# Fitting a nanobody to the helical face of a Nitrosomonas toxin

A helical surface that mixes charged and nonpolar side chains poses a chemical problem. A binder must cover the nonpolar groups without stripping water from charges for which it offers no partner. The target here, a toxin from Nitrosomonas, presented such a surface to a 115-residue nanobody.

Target sequence: MSSPNSYELIITNPARDDLEAIAVYSFIKWGEELTTKYTEELYETITNIANNPETGKSRYGVPRVIKGCKSGRHVVFYRIAGQTIFIIRVLHETMDHGRHF

Starting nanobody: EVQLVESGGGLVQAGESLRLSCAASGSILESGVTGWYRQPPGKQREGVAAISNKGSTGYAESVKGRFAISKANAKNTVYLQMNSLRPEDTAVYYCKVQEWFAGYWGQGTQVTVSS

This is the structural model for those sequences.
């Protein structure tokens, strides 16, 4: 049962595409154990954003309404609209994030 | 309730081809990333090929140009076409589907490539 202050979480189509690309890459580059752990940590970060959206930080070159939370080598980008959190993108930390917004 | 059943393994000579199949129960292939791992004798499992929900593919460098992954959603099946097989491709091949937090494995099918 969610608390009265829980946010609804929506993963946008671009973010879903990002997550799938990460999974394909990880599936190929890493062993099964490491891939599973990395994927679980990513989804835990996304879930935690819904529970505590104030932990995200503004990032250089990214619009200020968009916050980022780091998970491993990726940053989960989101914005808050009312009681809904939109996961916008999941980008590798070395990317030029501003070019994707 | 999700089950993955691999088939198509066997004994072949170097240079020959095999096609592996991974039949899934339900519609799991429409919502997850599906791929093939292999475990060579005495070695750890390694990733071979993967295909995303939208059909994007990735391949281990050692199999690029020789192996092709595809899926047929109408048959709920993912295929691995293995061409120009080499003795070092000898392994138990496993199908895996990753759907969000849940990972599903098949039991594996043996591929043996003789010189």
């Amino acid at each position: 049962m969610s608390s009265p202050n829980s946010y609804e979480l929506i993963i946008t189509n671009p973010a879903r595409d990002d997550l799938e690309a990460i999974a394909v890459y990880s599936f190929i580059k890493w062993g099964e154990e490491l891939t599973t752990k990395y994927t679980e940590e990513l989804y835990e970060t996304i879930t935690n954003i819904a529970n505590n959206p104030e932990t995200g930080k503004s990032r250089y070159g990214v619009p200020r309404v968009i916050k980022g939370c780091k998970s491993g080598r990726h940053v989960v980008f989101y914005r808050i609209a009312g009681q809904t959190i939109f996961i916008i993108r999941v980008l590798h930390e070395t990317m030029d994030h501003g070019r994707h917004f | 309730e999700v089950q993955l059943v691999e088939s198509g393994g066997g004994l072949v000579q170097a240079g020959e081809s095999l096609r592996l199949s991974c039949a899934a129960s339900g519609s799991i292939l429409e919502s997850g990333v599906t791929g093939w791992y292999r475990q060579p004798p005495g070695k750890q499992r390694e990733g071979v090929a993967a295909i995303s929900n939208k059909g994007s593919t990735g391949y281990a460098e050692s199999v690029k140009g020789r192996f092709a992954i595809s899926k047929a959603n109408a048959k709920n099946t993912v295929y691995l076409q293995m061409n120009s097989l080499r003795p070092e491709d000898t392994a138990v091949y496993y199908c895996k589907v990753q759907e969000w937090f849940a990972g599903y494995w098949g039991q594996g099918t043996q591929v043996t490539v003789s010189s």

All structures and binding effects described here came from calculation rather than experiment. Residues are numbered sequentially along each chain, not by an antibody scheme. In each round, a script made substitutions in the baseline, the best nanobody up to that point.

## CDR2 and CDR1 along the target helix

Round 1 made S56L in CDR2, where the serine only grazed target Val24. The predicted result was an improvement. Leucine packed against target Ala21 and Val24, probably covering nonpolar surface that serine was too short to reach, and binder Ser52 gained a hydrogen bond to target Glu20. S56L entered the baseline.

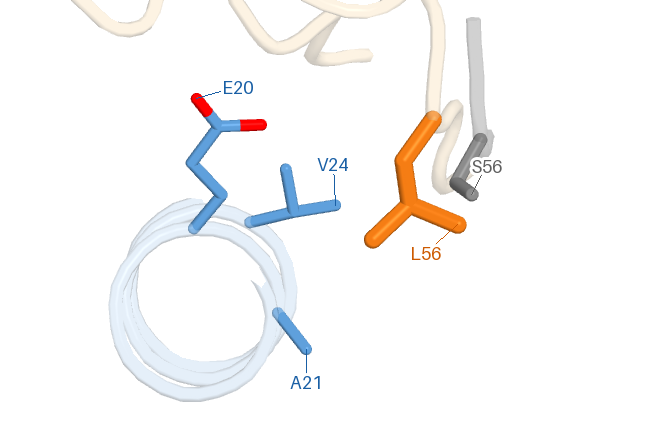
S56L beside target Glu20, Ala21 and Val24, with the old side chain gray, the new one orange and target residues blue. The close-ups each come from a single predicted structure, whose polar contacts are dashed; some don't hold up in repeat predictions, and the text doesn't count them.

Round 2 combined G35T, A50L, G58I and K96R. Binder Ala50 and Lys96 had packed on target Phe27, with the lysine also hydrogen-bonding to Thr36. Gly35 had brushed the same ring, and Gly58 had skimmed target Val24 and Ile28. In silico, the set looked like a severe downgrade. No reliable pose emerged. Four larger side chains may have crowded the interface, but none could be blamed individually.

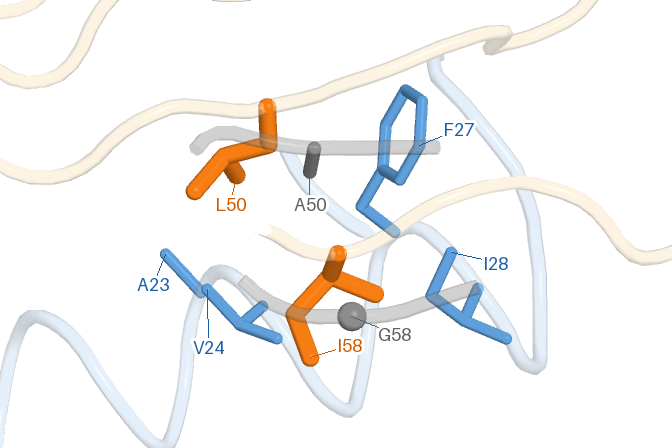
A50L and G58I with target Ala23, Val24, Phe27 and Ile28.

Round 3 tried T57G, removing a side chain that made only glancing contact with target Val24. This rendered the binder less potent in the prediction and left its pose uncertain. So faint a contact did not explain the loss, although glycine may have loosened CDR2.

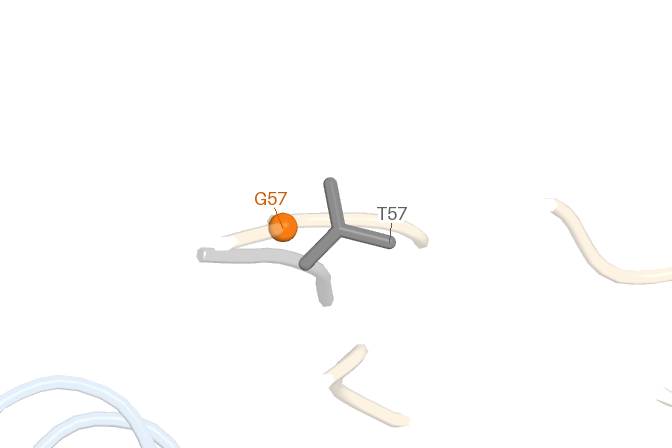
The T57G site, with no target residue near enough to draw.

Round 4 introduced S31F in CDR1, where the serine had no stable partner. The computed verdict was an improvement. The ring itself only brushed target Arg16, but binder Glu30 gained a salt bridge to that arginine, and binder Val33 packed on target Phe27. The benefit may therefore have come from reseating the loop. S31F was kept.

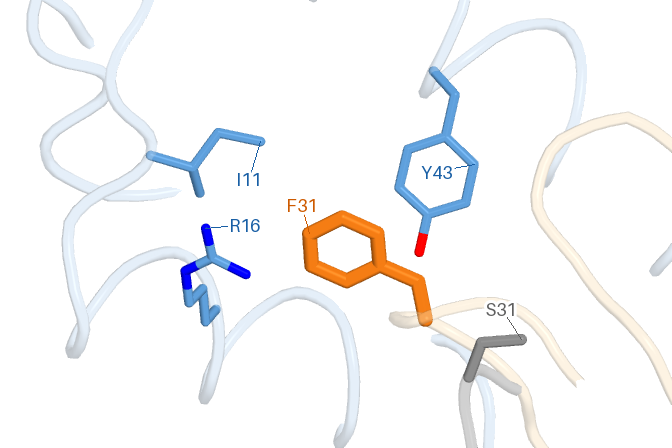
S31F near target Ile11, Arg16 and Tyr43, with the old binder superimposed on the new pose.

Round 5 made S52R, replacing a serine that packed against target Glu20 and hydrogen-bonded to it. The model showed a large downgrade. Arginine formed salt bridges with target Asp17 and Glu20, but binder Glu30 lost its bridge to Arg16, and binder Tyr37 lost its hydrogen bond to the backbone of target Phe27. Accommodating the long side chain probably shifted the binder, at a cost the new charge pairs could not repay.

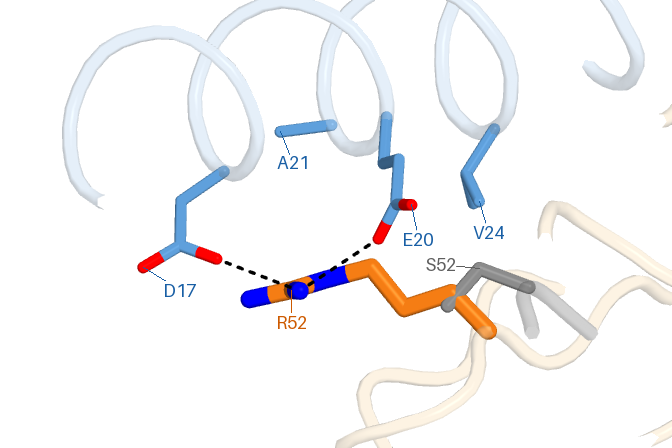
S52R with target Asp17, Glu20, Ala21 and Val24.

## CDR3 and the flanking loops

Round 6 tested E99Q in CDR3, where the glutamate lay at the fringe of target Thr39. This left the binder neither more nor less potent by prediction. Glutamine made the same marginal contact, suggesting that charge mattered little here. The baseline stayed unchanged.

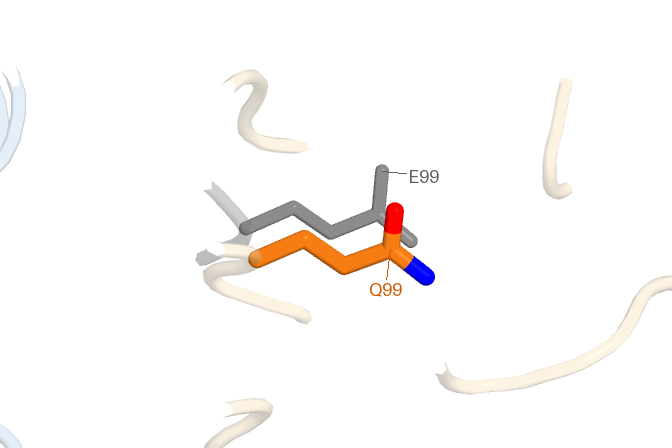
The E99Q site, with no target residue within drawing range.

Round 7 paired K54G with G58E. Binder Lys54 had formed a salt bridge with target Asp17, packed on Glu20 and made a backbone hydrogen bond to it, while Gly58 had scarcely reached target Val24 and Ile28. The pair amounted to a predicted improvement, and both were adopted. Gly54 preserved the backbone bond, and Glu58 packed on Val24 and Ile28, presumably through its methylene groups. Binder Ala50 gained the same two partners. The added packing may have outweighed the loss of the salt bridges to target Asp17 and Arg16, though the substitutions were not tested apart.

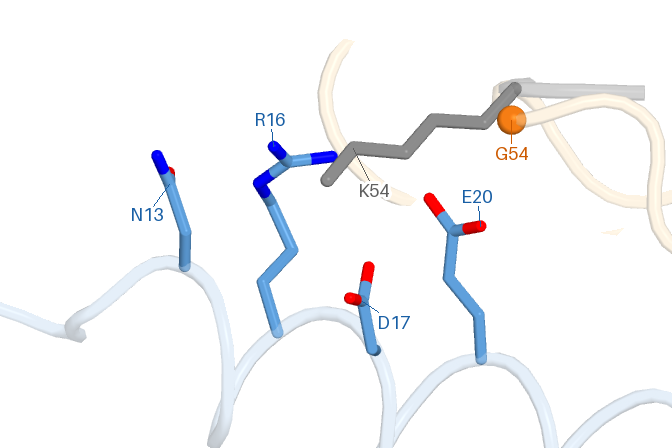
K54G with target Asn13, Arg16, Asp17 and Glu20.

Round 8 made L56I and F101V. The leucine had rested on target Ala21 and Val24, and the phenylalanine on target Tyr43. Computationally, the pair looked like a wash and was set aside. Ile56 packed on target Glu20 and Ala21, and Val101 on target Glu40 and Tyr43, apparently exchanging one adequate fit for another.

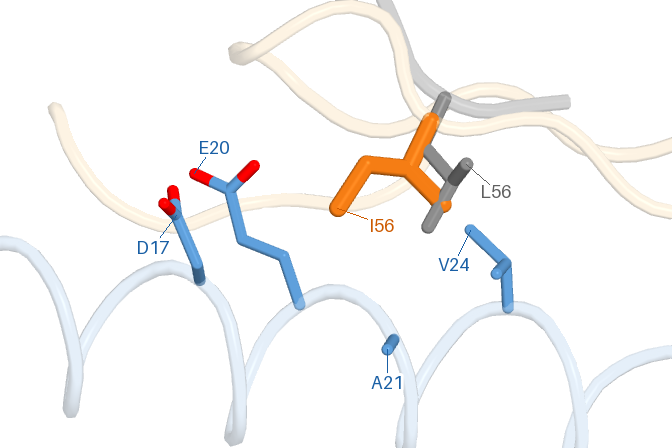
L56I with target Asp17, Glu20, Ala21 and Val24.

Round 9 combined E30D and G103A, at two positions then lacking persistent target contacts. Predicted potency was essentially unchanged, and neither was kept. Asp30 formed a salt bridge with target Arg16, while Ala103 found no partner. Water competes for exposed charges, which may explain why the bridge brought no evident gain.

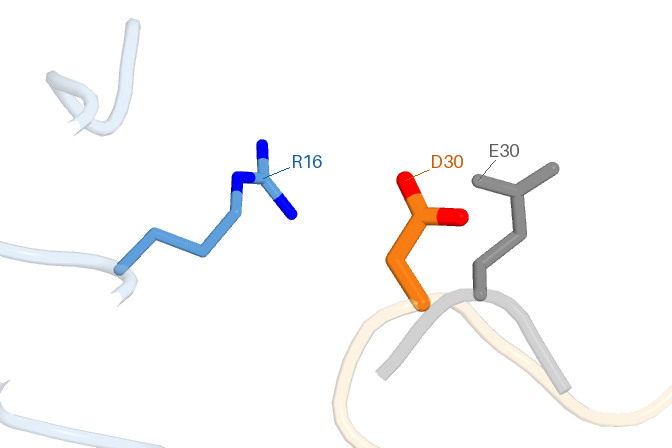
E30D beside target Arg16.

Round 10 brought together L56I, E99Q, F101V and A102G. Binder Leu56 had packed on target Ala21 and Val24, Glu99 had grazed Thr39, Phe101 had leaned on Tyr43, and Ala102 had no steady contact. The modelled result was an improvement, and all four joined the baseline. Ile56 lay against target Asp17, Glu20 and Ala21, Gln99 remained peripheral, and Val101 met target Glu40 and Tyr43. Gly102 made a backbone hydrogen bond to target Glu40, and binder Glu30 recovered its bridge to Arg16. The other three substitutions had been neutral earlier, so glycine's backbone freedom was a plausible contributor, but A102G was never tested alone.

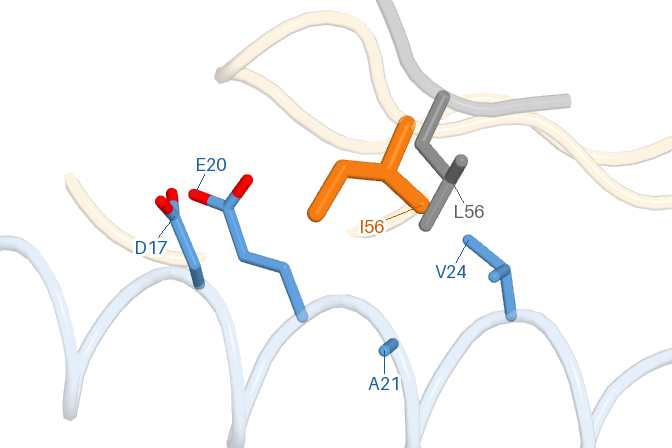
L56I, one of this round's substitutions, with target Asp17, Glu20, Ala21 and Val24.

## The aromatic contacts and their surroundings

Round 11 made G54L, I56M, Q99S and W100N. Binder Gly54 had supplied a backbone bond to target Glu20, Ile56 had covered Asp17, Glu20 and Ala21, and Gln99 had brushed Thr39. Trp100 had packed among target Leu19, Leu42, Tyr43 and Ile46. The calculation showed a steep downgrade. Leu54 added packing on target Arg16 and Glu20, Met56 kept isoleucine's partners, and Ser99 stayed marginal, but Asn100 held only Tyr43. Vacating that hydrophobic cluster was the likeliest cost, although this round did not isolate it.

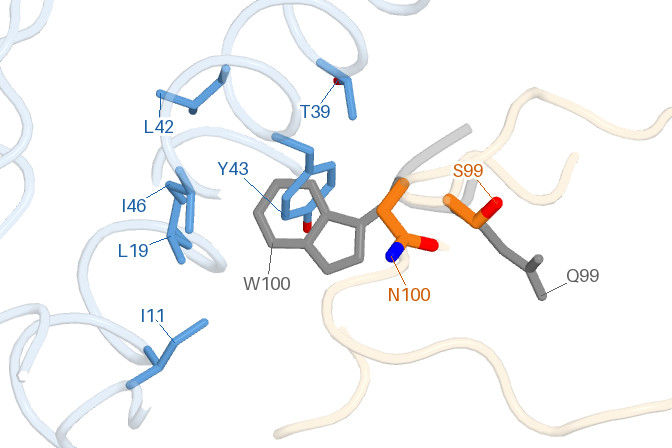
W100N and Q99S with target Ile11, Leu19, Thr39, Leu42, Tyr43 and Ile46.

Round 12 paired I56R with G102N, replacing the isoleucine on target Asp17, Glu20 and Ala21 and the glycine bonded to target Glu40. The pair rendered the binder less potent in the model. Arg56 gained a salt bridge and a hydrogen bond with target Asp17, whereas Asn102 lost the Glu40 bond. Either that loss or the cost of partly burying arginine could have been responsible.

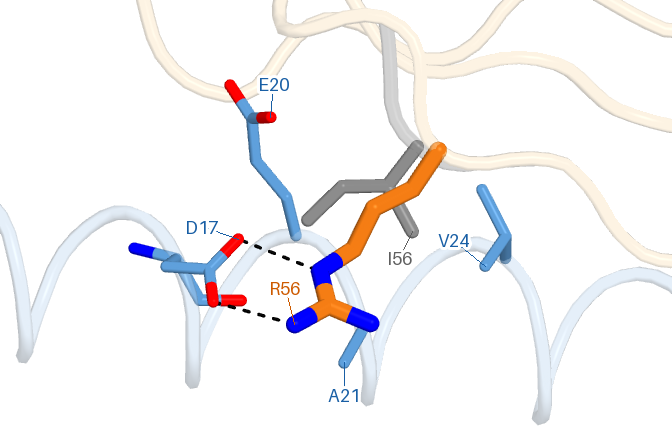
I56R with target Asp17, Glu20, Ala21 and Val24.

Round 13 combined F31W, G35S, G54N and I56T. By then binder Phe31 had settled on target Leu19, Glu20 and Ala23. Gly35 lay just off target Phe27, Gly54 bonded to Glu20, and Ile56 covered Asp17, Glu20 and Ala21. The predicted outcome was a major setback. Trp31 packed on target Arg16 instead, and Ser35 met Phe27, while Asn54 made only faint contacts and Thr56 no lasting ones. Both loops seemed to lose their fit, with no single cause identifiable.

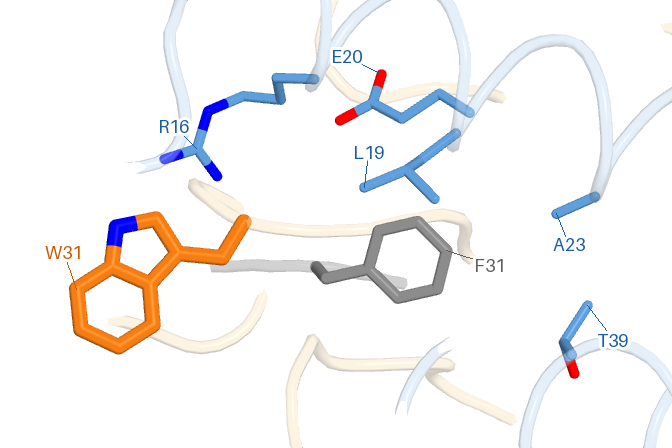
F31W with target Arg16, Leu19, Glu20, Ala23 and Thr39.

Round 14 tested Q98T. The glutamine had packed on target Thr35 and Thr36 and hydrogen-bonded to the latter. In silico, this looked like a downgrade. Threonine merely brushed target Phe27 and was probably too short to deliver a polar group to Thr36.

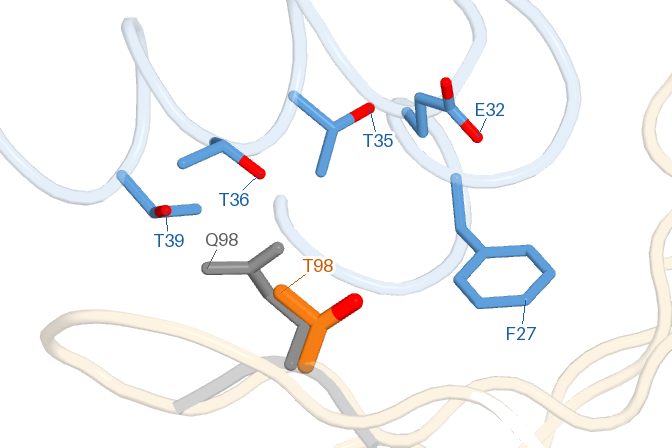
Q98T with target Phe27, Glu32, Thr35, Thr36 and Thr39.

Round 15 made F31R, replacing the ring that lay on target Leu19, Glu20 and Ala23. This lowered the binder's predicted potency. Arginine found no steady partner despite the nearby acid, and the binder's links to target Arg16 and Glu40 disappeared. Considered alongside the serine and tryptophan variants, this suggested that the site suited a moderately sized nonpolar ring.

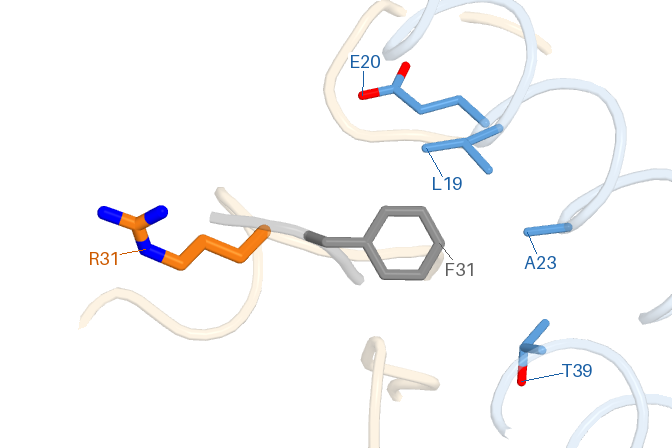
F31R with target Leu19, Glu20, Ala23 and Thr39.

Round 16 paired G35L with Y59R, whose original residues had only skimmed target Phe27 and Ile28, respectively. The computed result was a setback. Leu35 packed on Phe27, and Arg59 grazed target Ile28 and Lys29, but binder Glu30 lost Arg16 and binder Val33 lost Ala23. Leucine may have displaced CDR1, or arginine may have been repelled by the target's lysine.

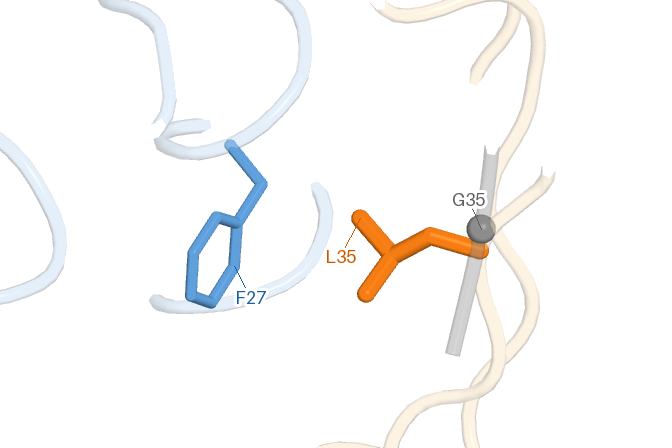
G35L beside target Phe27.

Round 17 revisited E30D alone, with the glutamate now packed against target Arg16 and salt-bridged to it. In the model this was a wash, so glutamate stayed. Aspartate barely reached the arginine. Making the bridge in round 9 and losing it here both had little effect, suggesting that it contributed little.

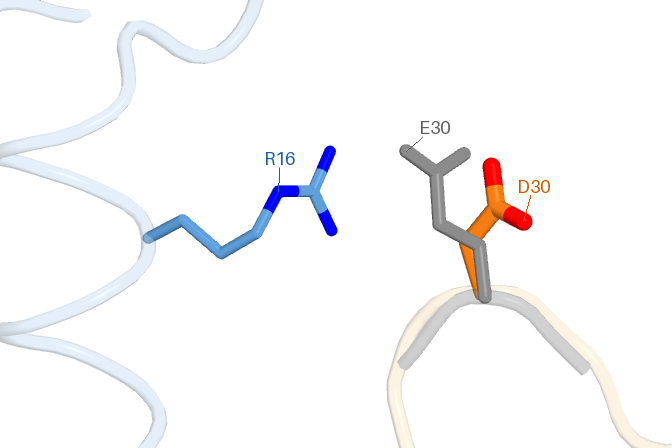
E30D and target Arg16.

Round 18 tried W100T, removing the indole from among target Leu19, Leu42, Tyr43 and Ile46. This rendered the binder less potent by calculation. Threonine retained only Tyr43, and binder Val101 lost its own contact with that ring. Like asparagine, threonine seemed too small and polar to cover the cluster.

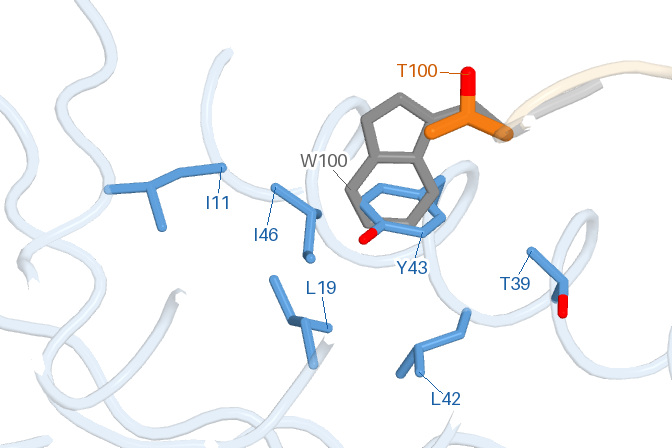
W100T with target Ile11, Leu19, Thr39, Leu42, Tyr43 and Ile46.

Round 19 made E58T, where the glutamate had packed on target Val24 and Ile28. The prediction was a setback. Threonine kept both partners, so the local contacts did not explain the result. Farther away, binder Arg45 lost its salt bridge to target Glu32, possibly reflecting a shift in pose.

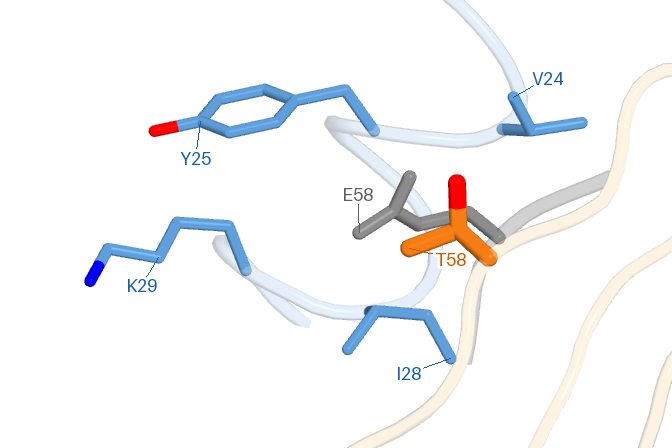
E58T with target Val24, Tyr25, Ile28 and Lys29.

## What this target wants from a binder

The best design overall came from round 10 and was predicted to be far better than the starting nanobody, with a confidently modelled interface. It carried S31F, K54G, S56I, G58E, E99Q, F101V and A102G.

Final nanobody: EVQLVESGGGLVQAGESLRLSCAASGSILEFGVTGWYRQPPGKQREGVAAISNGGITEYAESVKGRFAISKANAKNTVYLQMNSLRPEDTAVYYCKVQQWVGGYWGQGTQVTVSS

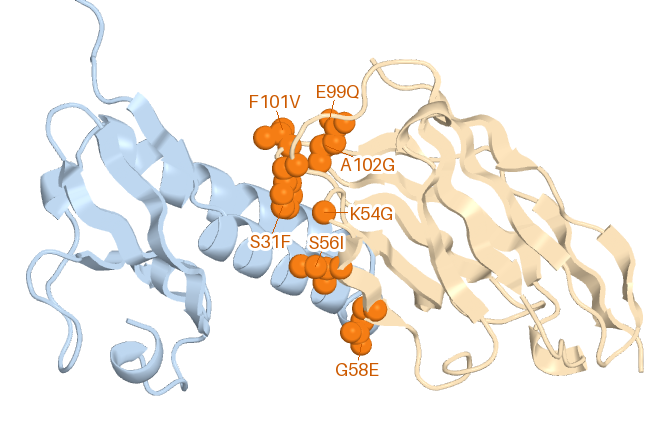
The final complex, with the target pale blue, the binder pale orange and the side chains that differ from the start as orange spheres.

The predictions favored nonpolar coverage matched to the available space. Binder position 100 suited a large aromatic against target Leu19, Leu42, Tyr43 and Ile46, and position 31 suited phenylalanine over Leu19 and Ala23. Position 56 took leucine or isoleucine beside target Ala21. Along target Val24, Phe27 and Ile28, the favored arrangement used compact Val33 and Ala50 together with the longer Glu58.

Among the binder's polar contacts, the predictions favored a small Ser52 at target Glu20 and a glutamine at position 98 long enough to reach Thr36. Glycines at 54 and 102 supplied backbone hydrogen bonds, though each arrived with other substitutions. Binder Tyr37, Arg45, Lys96 and Trp105 surrounded target Glu32 in the best design, but their individual contributions were not tested. Positions 30 and 99 tolerated conservative changes.

The predictions disfavored shrinking Trp100 or Gln98 and placing glycine at 57 or threonine at 58. Every design with a side chain at position 35 also fared worse, although always alongside other changes. Adding arginine to pair with the acidic helix did not pay at 31, at 52 or, together with G102N, at 56. On this surface, the models rewarded a close fit more consistently than an extra salt bridge.